# Design review: an antibody Fv against a helix-turn-helix domain protein from Parafrankia

Target, helix-turn-helix domain protein: MTQLRKARRLTLVQLSERLTEIGRPILPTGLSKIEHGERGLSVDDLVALAAALDVSPEQLIDPAPITLTVETVIQ

Starting binder, VH and VL: VH: QVQLVQSGAEVKKTGSSVKVSCKASGYNFNRYVIHWVRQAPGQALEWMGHFALVLDTTKYNDKFKGRVTLTVDRSMSTAYMELSSLRSEDTAMYYCKTPYRSLDYWGQGTMVTVSS VL: DIVMTQSPDSLAVSLGERATINCKSSQSLGELYGDSGGLTWYQQKPGQPPKLLIYWASTRASGVPDRFSGSGSGTDFTLTISSLQAEDVAVYYCQNEDYDAPTFGQGTKVEIK

In silico complex, binder last:
């Protein structure tokens, strides 16, 4: 999460604002806890965070997107 | 220009249902949550529920005890709120709203009048 | 459910003077997501939908004049209008942003004295 957020040049405040727009609000302090391993992620948190960061859920779990396979694009 | 346009006023009898539409334009409908809020004449605002389009999930205010159903038509960028088993206490202005870039955008409201 | 209680129910203030509206929640609003409350303030004028003023207790929404400010945390929150203008006559609502059951205060009507 931290690497992807910083690659998008997003503050925790900006990420929190995107999550509110999605309908899964997490305050900036809650996001800090997630980045420091002090708070777990639900499936809904994962999907919302992936959308807010403009990545797939797989990219959020595995921060090496070049290793993502083409079969994840099947329709 | 973000815009939410709601369907017109409704007059309904007790025991029937109403379905209010909310057509969105000017933004990516599929990214932003839609909330539904009502206000009875002279009363406070009351949250009814939301549809989170990214998650494809709904959340409802338990006060309505399953009488509210929220749906969307993604191809038409339109959200719907259906309230069943109408009572006179359901007479209110019904609003859809969406947050966008640190603002809330509200529909113009749909007056629903319930009479016996 | 979290009960939001506003005070006063109505308030008359002279033009250019300070208006202060209080909002109290039955439970701490920061408990689920951190220390700052998920509290929102709305302004509603007759015949119009509500307009967002403040979110996260103290952050002004885009385009909201500097005379509007919010403060507070936990269970006690305040909306302040530092110099009341004629266009500020409205009903003001606080709302918790709790994911499970957002609720509104009963409203505070602000009038010119």
């Amino acid at each position: 999460m931290t690497q992807l957020r910083k690659a998008r040049r997003l503050t925790l405040v900006q990420l929190s604002e995107r999550l509110t727009e999605i309908g899964r609000p997490i305050l900036p302090t809650g996001l800090s806890k997630i980045e420091h391993g002090e708070r777990g992620l639900s499936v809904d948190d994962l999907v919302a965070l992936a959308a807010a960061l403009d990545v797939s859920p797989e990219q959020l779990i595995d921060p090496a997107p070049i290793t993502l396979t083409v079969e994840t694009v099947i329709q | 220009q973000v815009q939410l346009v709601q369907s017109g006023a409704e007059v309904k009898k007790t025991g029937s249902s109403v379905k209010v539409s909310c057509k969105a334009s000017g933004y990516n409908f599929n990214r932003y949550v839609i909330h539904w809020v009502r206000q009875a004449p002279g009363q406070a605002l009351e949250w009814m529920g939301h549809f989170a389009l990214v998650l494809d999930t709904t959340k409802y205010n338990d006060k309505f005890k399953g009488r509210v159903t929220l749906t969307v038509d993604r191809s038409m960028s339109t959200a719907y709120m259906e309230l069943s088993s109408l009572r006179s206490e359901d007479t209110a202005m019904y609003y859809c709203k969406t947050p966008y870039r640190s603002l809330d955008y509200w529909g113009q409201g749909t007056m629903v009048t319930v009479s016996s | 459910d979290i009960v939001m209680t506003q005070s006063p129910d109505s308030l008359a203030v002279s033009l250019g003077e300070r208006a202060t509206i209080n909002c109290k929640s039955s439970q701490s609003l920061g408990e689920l997501y951190g220390d700052s409350g998920g509290l929102t303030w709305y302004q509603q004028k007759p015949g119009q939908p509500p307009k967002l003023l403040i979110y996260w207790a103290s952050t002004r929404a885009s385009g909201v004049p500097d005379r509007f400010s919010g403060s507070g945390s936990g269970t006690d929150f305040t909306l302040t209008i530092s110099s009341l203008q004629a266009e500020d006559v409205a009903v003001y609502y606080c709302q918790n942003e709790d994911y499970d059951a957002p609720t509104f205060g009963q409203g505070t009507k602000v009038e010119i004295k």

Helix-turn-helix domains are best known for binding DNA. The prefixes H: and L: mark the binder's heavy and light chains; residues without a prefix belong to the target. Numbering is sequential along each chain, not an antibody scheme. Structures and outcomes here are computed, not measured, so every verdict on binding is a prediction.

The site combines helical residues, including Val13, Ser16, Glu17, Glu21, Ile22, Asp44, Val47 and Ala48, with the loop from Gly23 to Leu27. It is greasy in places and strongly charged in others: Glu17, Glu21, Asp44 and Asp54 are acidic, while Arg18, Arg24 and Arg39 are basic.

In the starting model, H:Val33 (CDR-H1) pairs backbone to backbone with Glu21 and rests on Ile22 and Gly23. In CDR-H2, H:Val54 covers Ile22 and H:Leu55 covers Val47 and Ala48. H:Arg31 (CDR-H1) forms a salt bridge with Asp54, and the backbone of H:Arg101 (CDR-H3) hydrogen-bonds to Glu21. On the light chain, L:Trp56 (CDR-L2) spans Val13, Ser16, Glu17, Leu27 and Pro28, beside L:Tyr55, which hydrogen-bonds to Glu17.

## Trial 1

The H:Arg31Val/L:Leu32Gln/L:Tyr33Val/L:Trp56Leu mutation is predicted to compromise affinity for the target severely relative to the current lead, which stays. No trustworthy pose emerges, so the new contacts cannot be read. Before the change, H:Arg31 bridges to Asp54, the backbone of L:Tyr33 hydrogen-bonds to Thr29, and L:Trp56 covers a broad patch; L:Leu32 has no steady contact. Losing both a charge and a large aromatic surface may contribute, but the trial does not separate them.

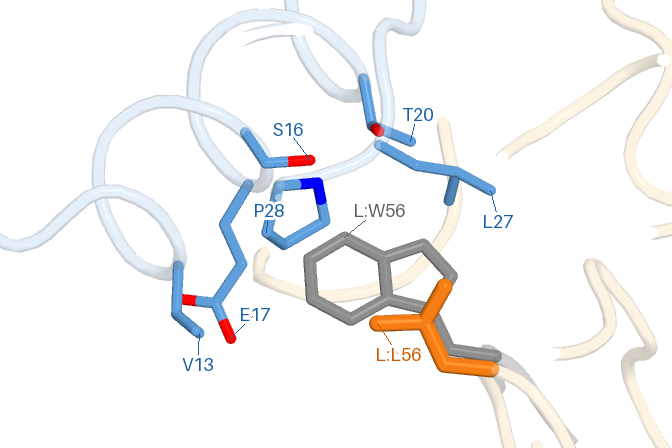
L:Trp56Leu near Val13, Ser16, Glu17, Thr20, Leu27 and Pro28, with the old side chain gray, the new one orange and the target's residues blue. In every panel, a dashed line is a polar contact in that particular model; a bond that most other predictions lack is treated as absent in the text.

## Trial 2

Predicted binding of the target after H:Leu55Phe/H:Ser102Tyr deteriorates sharply, and the current lead is kept. H:Leu55 sits on Val47 and Ala48 from CDR-H2, while H:Ser102, in CDR-H3, only grazes Glu17 and Glu21. The model cannot place the variant reliably. Both replacements are bulkier, so crowding is a plausible cause, though neither can be blamed alone.

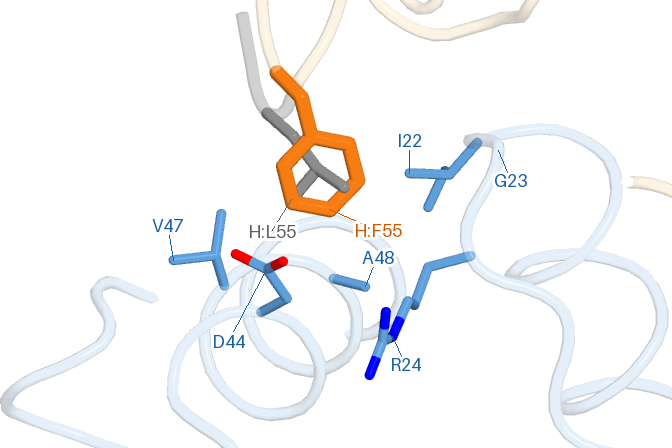
H:Leu55Phe beside Ile22, Gly23, Arg24, Asp44, Val47 and Ala48.

## Trial 3

The short version for H:Val33Trp/H:Leu55Ile: likely much worse binding than the current lead, which remains in place. H:Val33 combines its backbone pairing to Glu21 with a snug fit on Ile22 and Gly23; H:Leu55 covers Val47 and Ala48. The variant's pose is too uncertain to show what replaces these contacts. Tryptophan may simply be too large for the space valine fills, but the isoleucine change came with it.

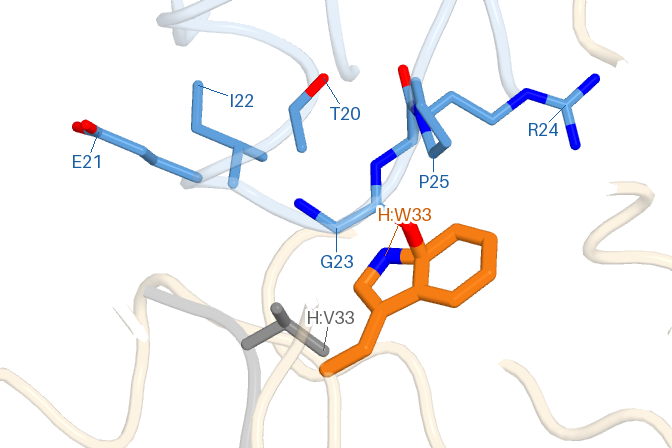
H:Val33Trp near Thr20, Glu21, Ile22, Gly23, Arg24 and Pro25.

## Trial 4

The likely effect of H:His50Leu/H:Tyr100Phe/H:Ser102Ala/L:Tyr33Glu is that binding gets much weaker, so the current lead stands. The three heavy-chain residues make only marginal contact, H:His50 with Gly23 and the other two around Glu21, with H:Ser102 also near Glu17. L:Tyr33 contributes a backbone hydrogen bond to Thr29. With no dependable pose for the variant, the contacts do not explain the size of the loss.

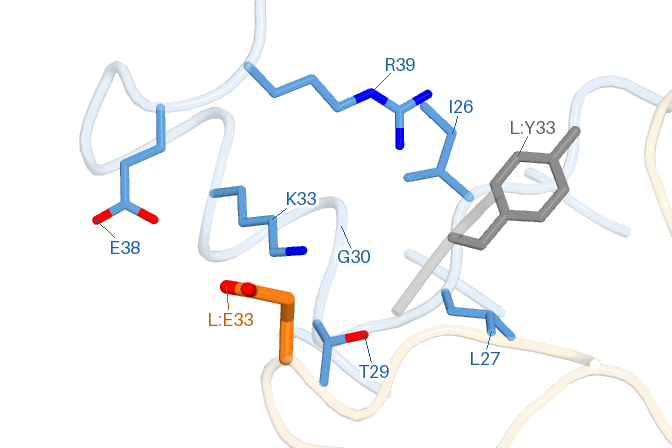
L:Tyr33Glu near Ile26, Leu27, Thr29, Gly30, Lys33, Glu38 and Arg39.

## Trial 5

After H:Leu55Phe/H:Pro99Ser/H:Arg101Tyr/L:Tyr99Phe, the predicted affinity for the target is lower, and the current lead holds. This time the interface can be read. H:Phe55 reaches Arg24 and Asp44 as well as Val47 and Ala48, and H:Ser99 stays on Glu21. H:Tyr101 now touches Glu17 and Thr20, but the backbone bond from position 101 to Glu21 is gone. L:Phe99 settles on Thr20, Gly23 and Pro25. Replacing arginine also removes a positive charge near acidic Glu17 and Glu21, which may outweigh the added contact.

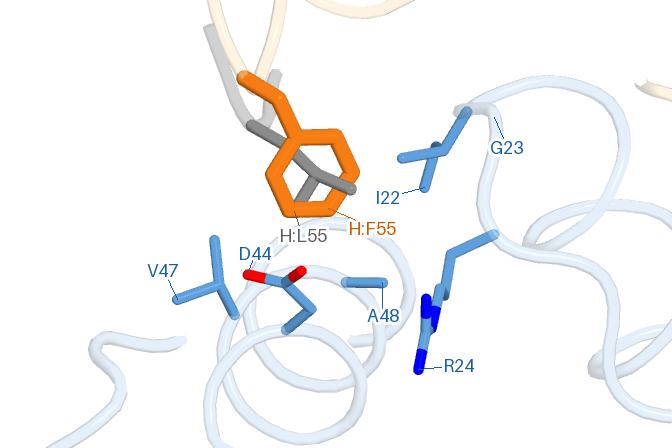
H:Leu55Phe beside Ile22, Gly23, Arg24, Asp44, Val47 and Ala48.

## Trial 6

Carrying H:Arg31Tyr/H:Pro99Lys/L:Leu32Asn, the complex with the target is predicted to be about as stable as the current lead, which is retained. H:Arg31 loses its salt bridge to Asp54 and its side-chain bond to the backbone of Ala51; H:Tyr31 only brushes Glu21. H:Lys99 moves from Glu21 to Thr20, and L:Asn32 gains a hydrogen bond to Lys33, while L:Tyr55 loses its bond to Glu17. Gains and losses may roughly cancel, with the arginine giving up an awkward position near Arg18 as well as its bridge.

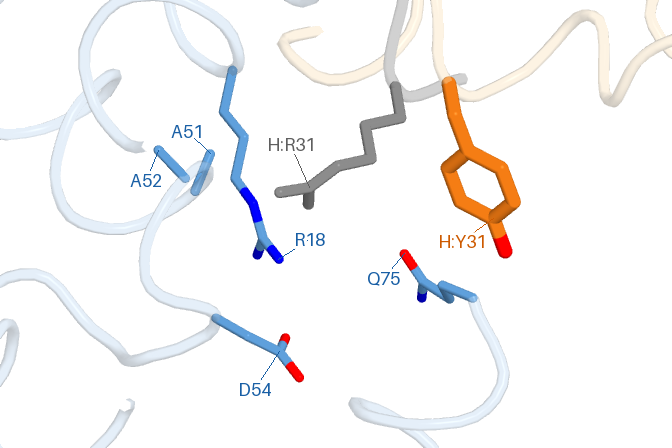
H:Arg31Tyr near Arg18, Ala51, Ala52, Asp54 and Gln75.

## Trial 7

The H:Val33Leu/H:Val54Thr/L:Asp35Phe/L:Tyr99Asn mutation is predicted to compromise affinity for the target badly, leaving the current lead unchanged. H:Val33 and H:Val54 both cover Ile22, whereas L:Asp35 and L:Tyr99 have only slight contact, near Thr29 and the Gly23–Pro25 loop. The variant has no reliable pose. Threonine is more polar than valine and suits greasy Ile22 less well, which may be part of the problem.

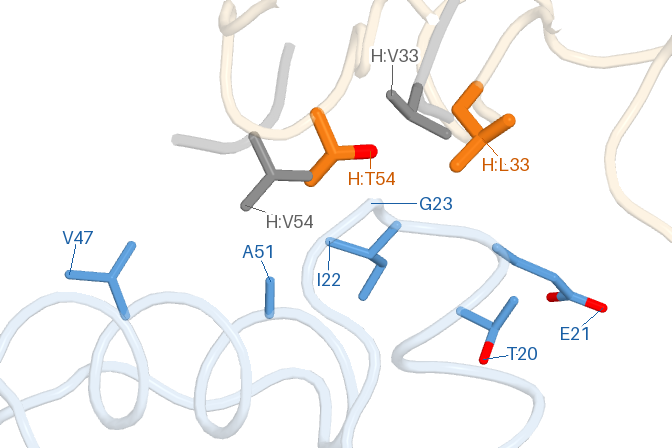
H:Val33Leu and H:Val54Thr near Thr20, Glu21, Ile22, Gly23, Val47 and Ala51.

## Trial 8

Predicted binding of the target after H:Tyr32His/H:Tyr100Val/L:Ser36Asp improves, and all three substitutions carry forward as the current lead. H:His32 keeps the contact with Glu21, and H:Val100 still only skims that residue. The clearest change is in CDR-L1: L:Ser36 barely met Leu27, while L:Asp36 forms salt bridges with Arg24 and Arg39. An acid facing two basic residues is a reasonable explanation, although the trial does not isolate it.

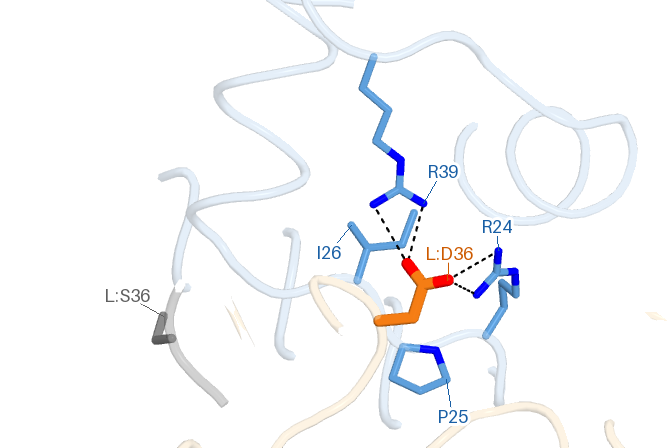
L:Ser36Asp near Arg24, Pro25, Ile26 and Arg39.

## Trial 9

The short version for H:His32Leu/H:Val33Leu/L:Asp36Ser: likely far worse binding, and the current lead remains. H:His32 touches Glu21, H:Val33 pairs with Glu21 and covers Ile22 and Gly23, and L:Asp36 bridges to Arg24 and Arg39. Serine cannot supply that negative charge, which may account for some of the loss. The pose is unresolved, and the other two substitutions could matter as much.

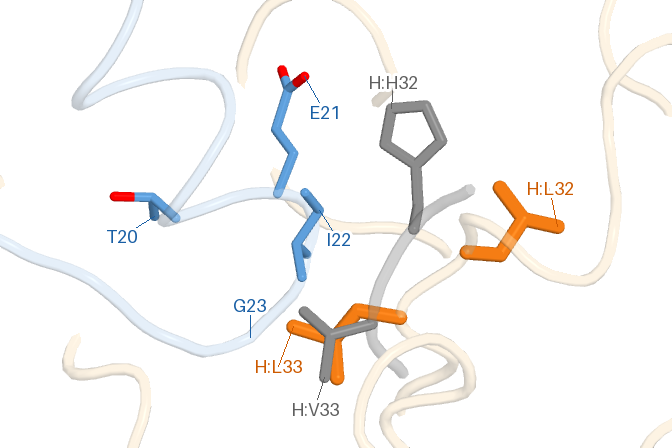
H:Val33Leu and H:His32Leu near Thr20, Glu21, Ile22 and Gly23.

## Trial 10

The likely effect of H:Pro99Leu/L:Tyr55Phe/L:Trp56Phe is that binding gets neither stronger nor weaker, so the current lead is kept. H:Leu99 contacts Thr20 and Glu21 where proline met only Thr20. L:Phe55 rests on Glu17. L:Phe56 keeps Ser16, Leu27 and Pro28 but gives up Val13 and Glu17. Phenylalanine preserves an aromatic face at position 56, which may be why the smaller ring is tolerated here.

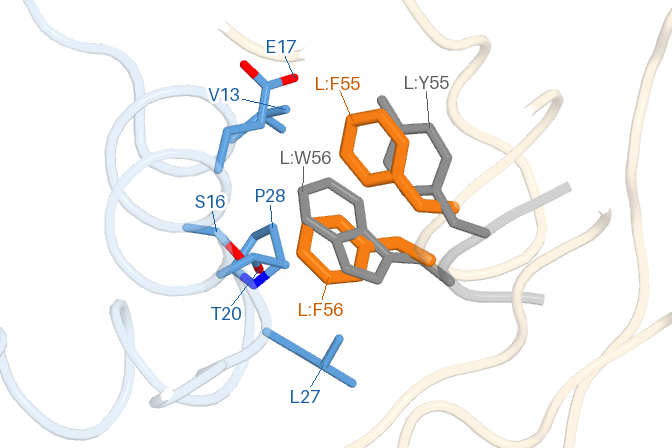
L:Trp56Phe and L:Tyr55Phe near Val13, Ser16, Glu17, Thr20, Leu27 and Pro28.

## Trial 11

After H:His32Phe/L:Asp35Ala, the predicted affinity for the target is lower than the current lead's, and the lead stays. H:Phe32 still lies on Glu21. L:Asp35, in CDR-L1, had a backbone pairing with Leu27, a hydrogen bond to Thr29 and a salt bridge with Lys33; L:Ala35 has no steady contact. Alanine's lack of charge explains the lost bridge and may explain the weaker result, though contacts from H:Pro99 and H:Ser102 disappear too.

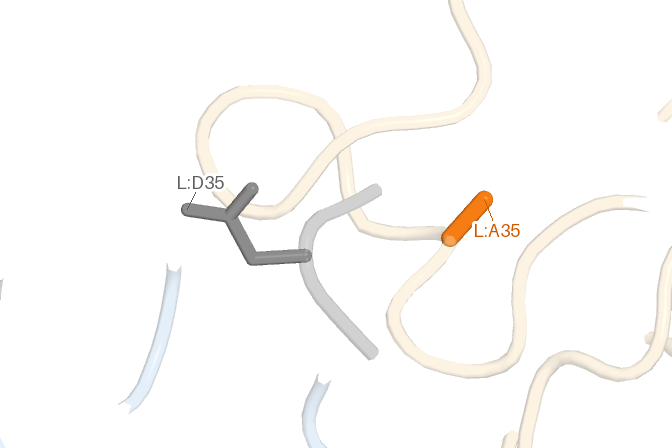
L:Asp35Ala in CDR-L1, with no target residue close enough to be drawn.

## Trial 12

Carrying H:Thr58Ile/H:Ser102Pro/L:Leu32Pro/L:Tyr99Pro, the complex with the target is predicted to be more stable than the current lead, and all four substitutions carry forward. Positions H:58 and L:32 have no steady contact before or after. H:Ser102 gives up a hydrogen bond to Glu17, but H:Arg101 now reaches that residue. L:Pro99 stays on Arg24 and Pro25 without Gly23, and L:Tyr33 gains a side-chain bond to the backbone of Gly40. Proline's rigidity might help hold the loops, but the contacts alone do not settle it.

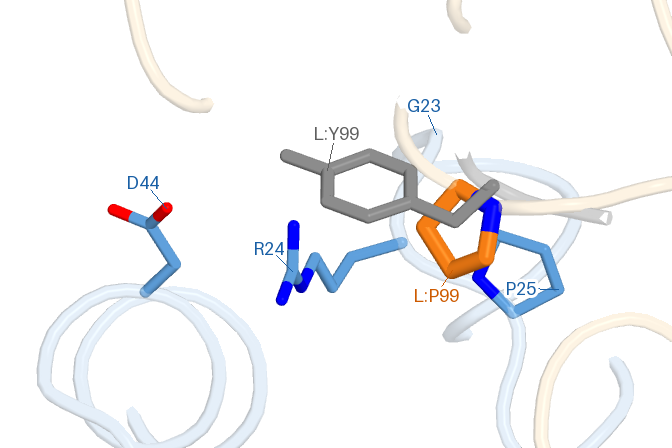
L:Tyr99Pro near Gly23, Arg24, Pro25 and Asp44.

## Trial 13

The H:Arg31Ser/H:Lys59Trp/L:Tyr33Phe mutation is predicted to compromise affinity for the target, so the current lead holds. H:Arg31 trades its salt bridge with Asp54 for a backbone hydrogen bond to Arg18. H:Lys59, in CDR-H2, bridges to Asp44 while sitting near like-charged Arg24; H:Trp59 only grazes Asp44. L:Phe33 loses every steady contact L:Tyr33 had, with Lys33, Arg39 and Gly40. The loss of two positive charges facing acids is a likely contributor.

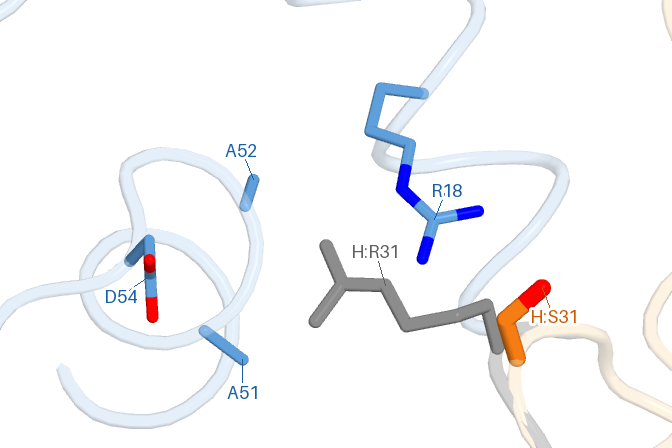
H:Arg31Ser near Arg18, Ala51, Ala52 and Asp54.

## Trial 14

Predicted binding of the target after L:Tyr33Ser/L:Asp35Gly improves, and both substitutions join the current lead. On paper they remove contacts: L:Tyr33 had met Lys33, Arg39 and Gly40, and L:Asp35 had met Leu27, Gly30 and Lys33, yet neither replacement makes steady contact. Elsewhere, H:Arg101 adds contact with Glu21, L:Pro32 reaches Arg39 and L:Asp36 touches Ile26. Smaller residues may let the loop settle better, but the direct contacts do not explain the gain.

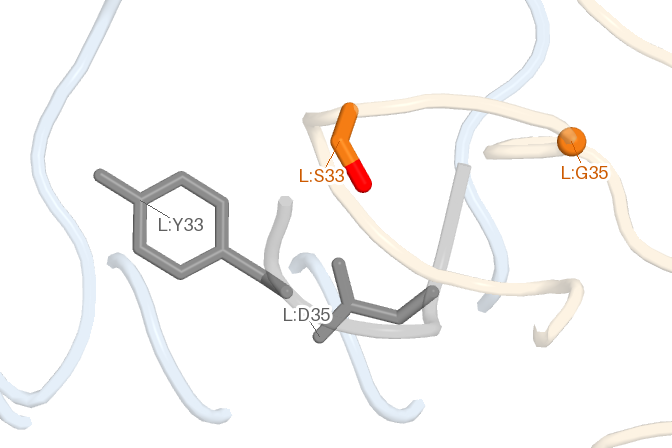
L:Asp35Gly and L:Tyr33Ser in CDR-L1, with no target residue close enough to be drawn.

## Trial 15

The short version for H:Lys59Ser/L:Gly38Asn: likely worse binding, and the current lead remains. H:Lys59 now has only like-charged Arg24 close by, and H:Ser59 makes no steady contact. L:Asn38 gains a hold on Leu27, where glycine scarcely reached. Meanwhile L:Pro32 leaves Arg39, and L:Asp36 loses Ile26 and its backbone pairing with Leu27. The bulkier asparagine may disturb CDR-L1, though the lysine change cannot be excluded.

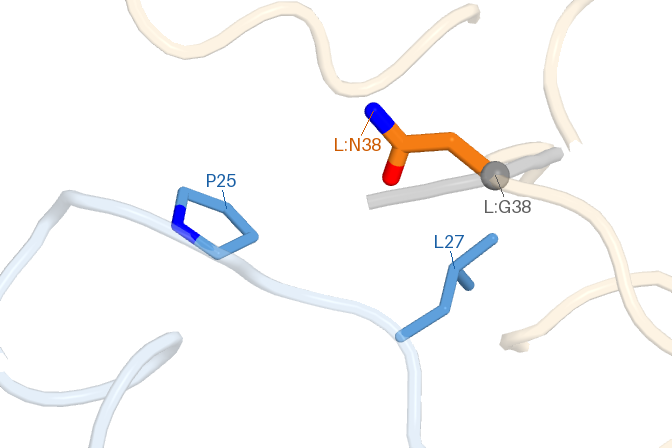
L:Gly38Asn near Pro25 and Leu27.

## Trial 16

The likely effect of H:Arg31Thr/H:Leu55Phe/L:Pro32Ser/L:Tyr55Asp is that binding gets much weaker, and the current lead is unchanged. H:Phe55 covers more of the target, adding Ala48 and Ala51 to Ile22 and Val47. Against that, H:Thr31 barely meets Glu21 and Ile22, L:Ser32 loses Arg39, and L:Asp55 loses the hydrogen bond to Glu17. Putting an acid near acidic Glu17 is unfavorable and may contribute, but four substitutions share the result.

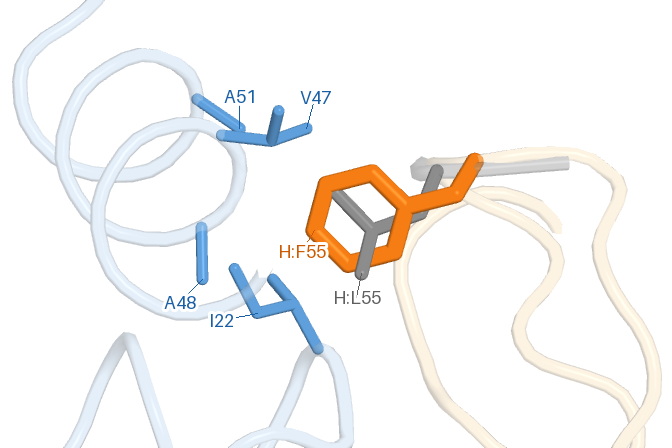
H:Leu55Phe near Ile22, Val47, Ala48 and Ala51.

## The final design

The best design overall is the lead set in trial 14, combining the substitutions from trials 8, 12 and 14. It is predicted to be far better than the start, with moderate confidence in its interface.

Final binder, VH and VL: VH: QVQLVQSGAEVKKTGSSVKVSCKASGYNFNRHVIHWVRQAPGQALEWMGHFALVLDTIKYNDKFKGRVTLTVDRSMSTAYMELSSLRSEDTAMYYCKTPVRPLDYWGQGTMVTVSS VL: DIVMTQSPDSLAVSLGERATINCKSSQSLGEPSGGDGGLTWYQQKPGQPPKLLIYWASTRASGVPDRFSGSGSGTDFTLTISSLQAEDVAVYYCQNEDPDAPTFGQGTKVEIK

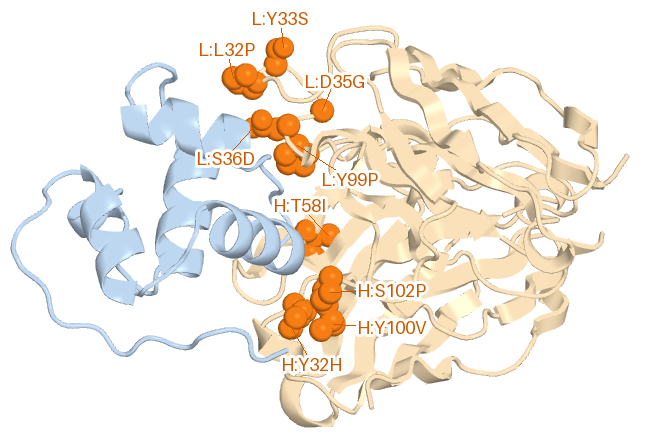
The whole final complex, with the target pale blue, the binder pale orange and the side chains that differ from the start shown as orange spheres.

## What this target wants from a binder

The predictions favor a compact, greasy heavy-chain center. Valine at H:33 and H:54 suits Ile22 and its surroundings; leucine or tryptophan at H:33 appears only in heavily weakened combinations. Leucine at H:55 is the safer choice: phenylalanine can add contacts, yet none of its three combinations improves on the lead.

Around the acidic residues, the predictions favor keeping H:Arg101 near Glu17 and Glu21, and H:Lys59, whose two replacements both come with weaker binding. H:Arg31 is less clear-cut, since tyrosine there is tolerated in one combination. H:99 is permissive, with lysine and leucine both appearing in neutral trials.

On the light chain, they favor a broad aromatic at L:56, with tryptophan kept and phenylalanine tolerated, and an acid at L:36 facing Arg39 and, in some models, Arg24. Tyrosine or phenylalanine at L:55 looks safer than an acid beside Glu17. Proline at L:32 and L:99, and small residues at L:33 and L:35, belong to the best design, but their separate effects are unknown. Alanine at L:35 sits in a weaker combination, so smallness alone is no guarantee.

Above all, added contact is not a reliable guide: some variants touch more of the target and are still predicted to bind less well.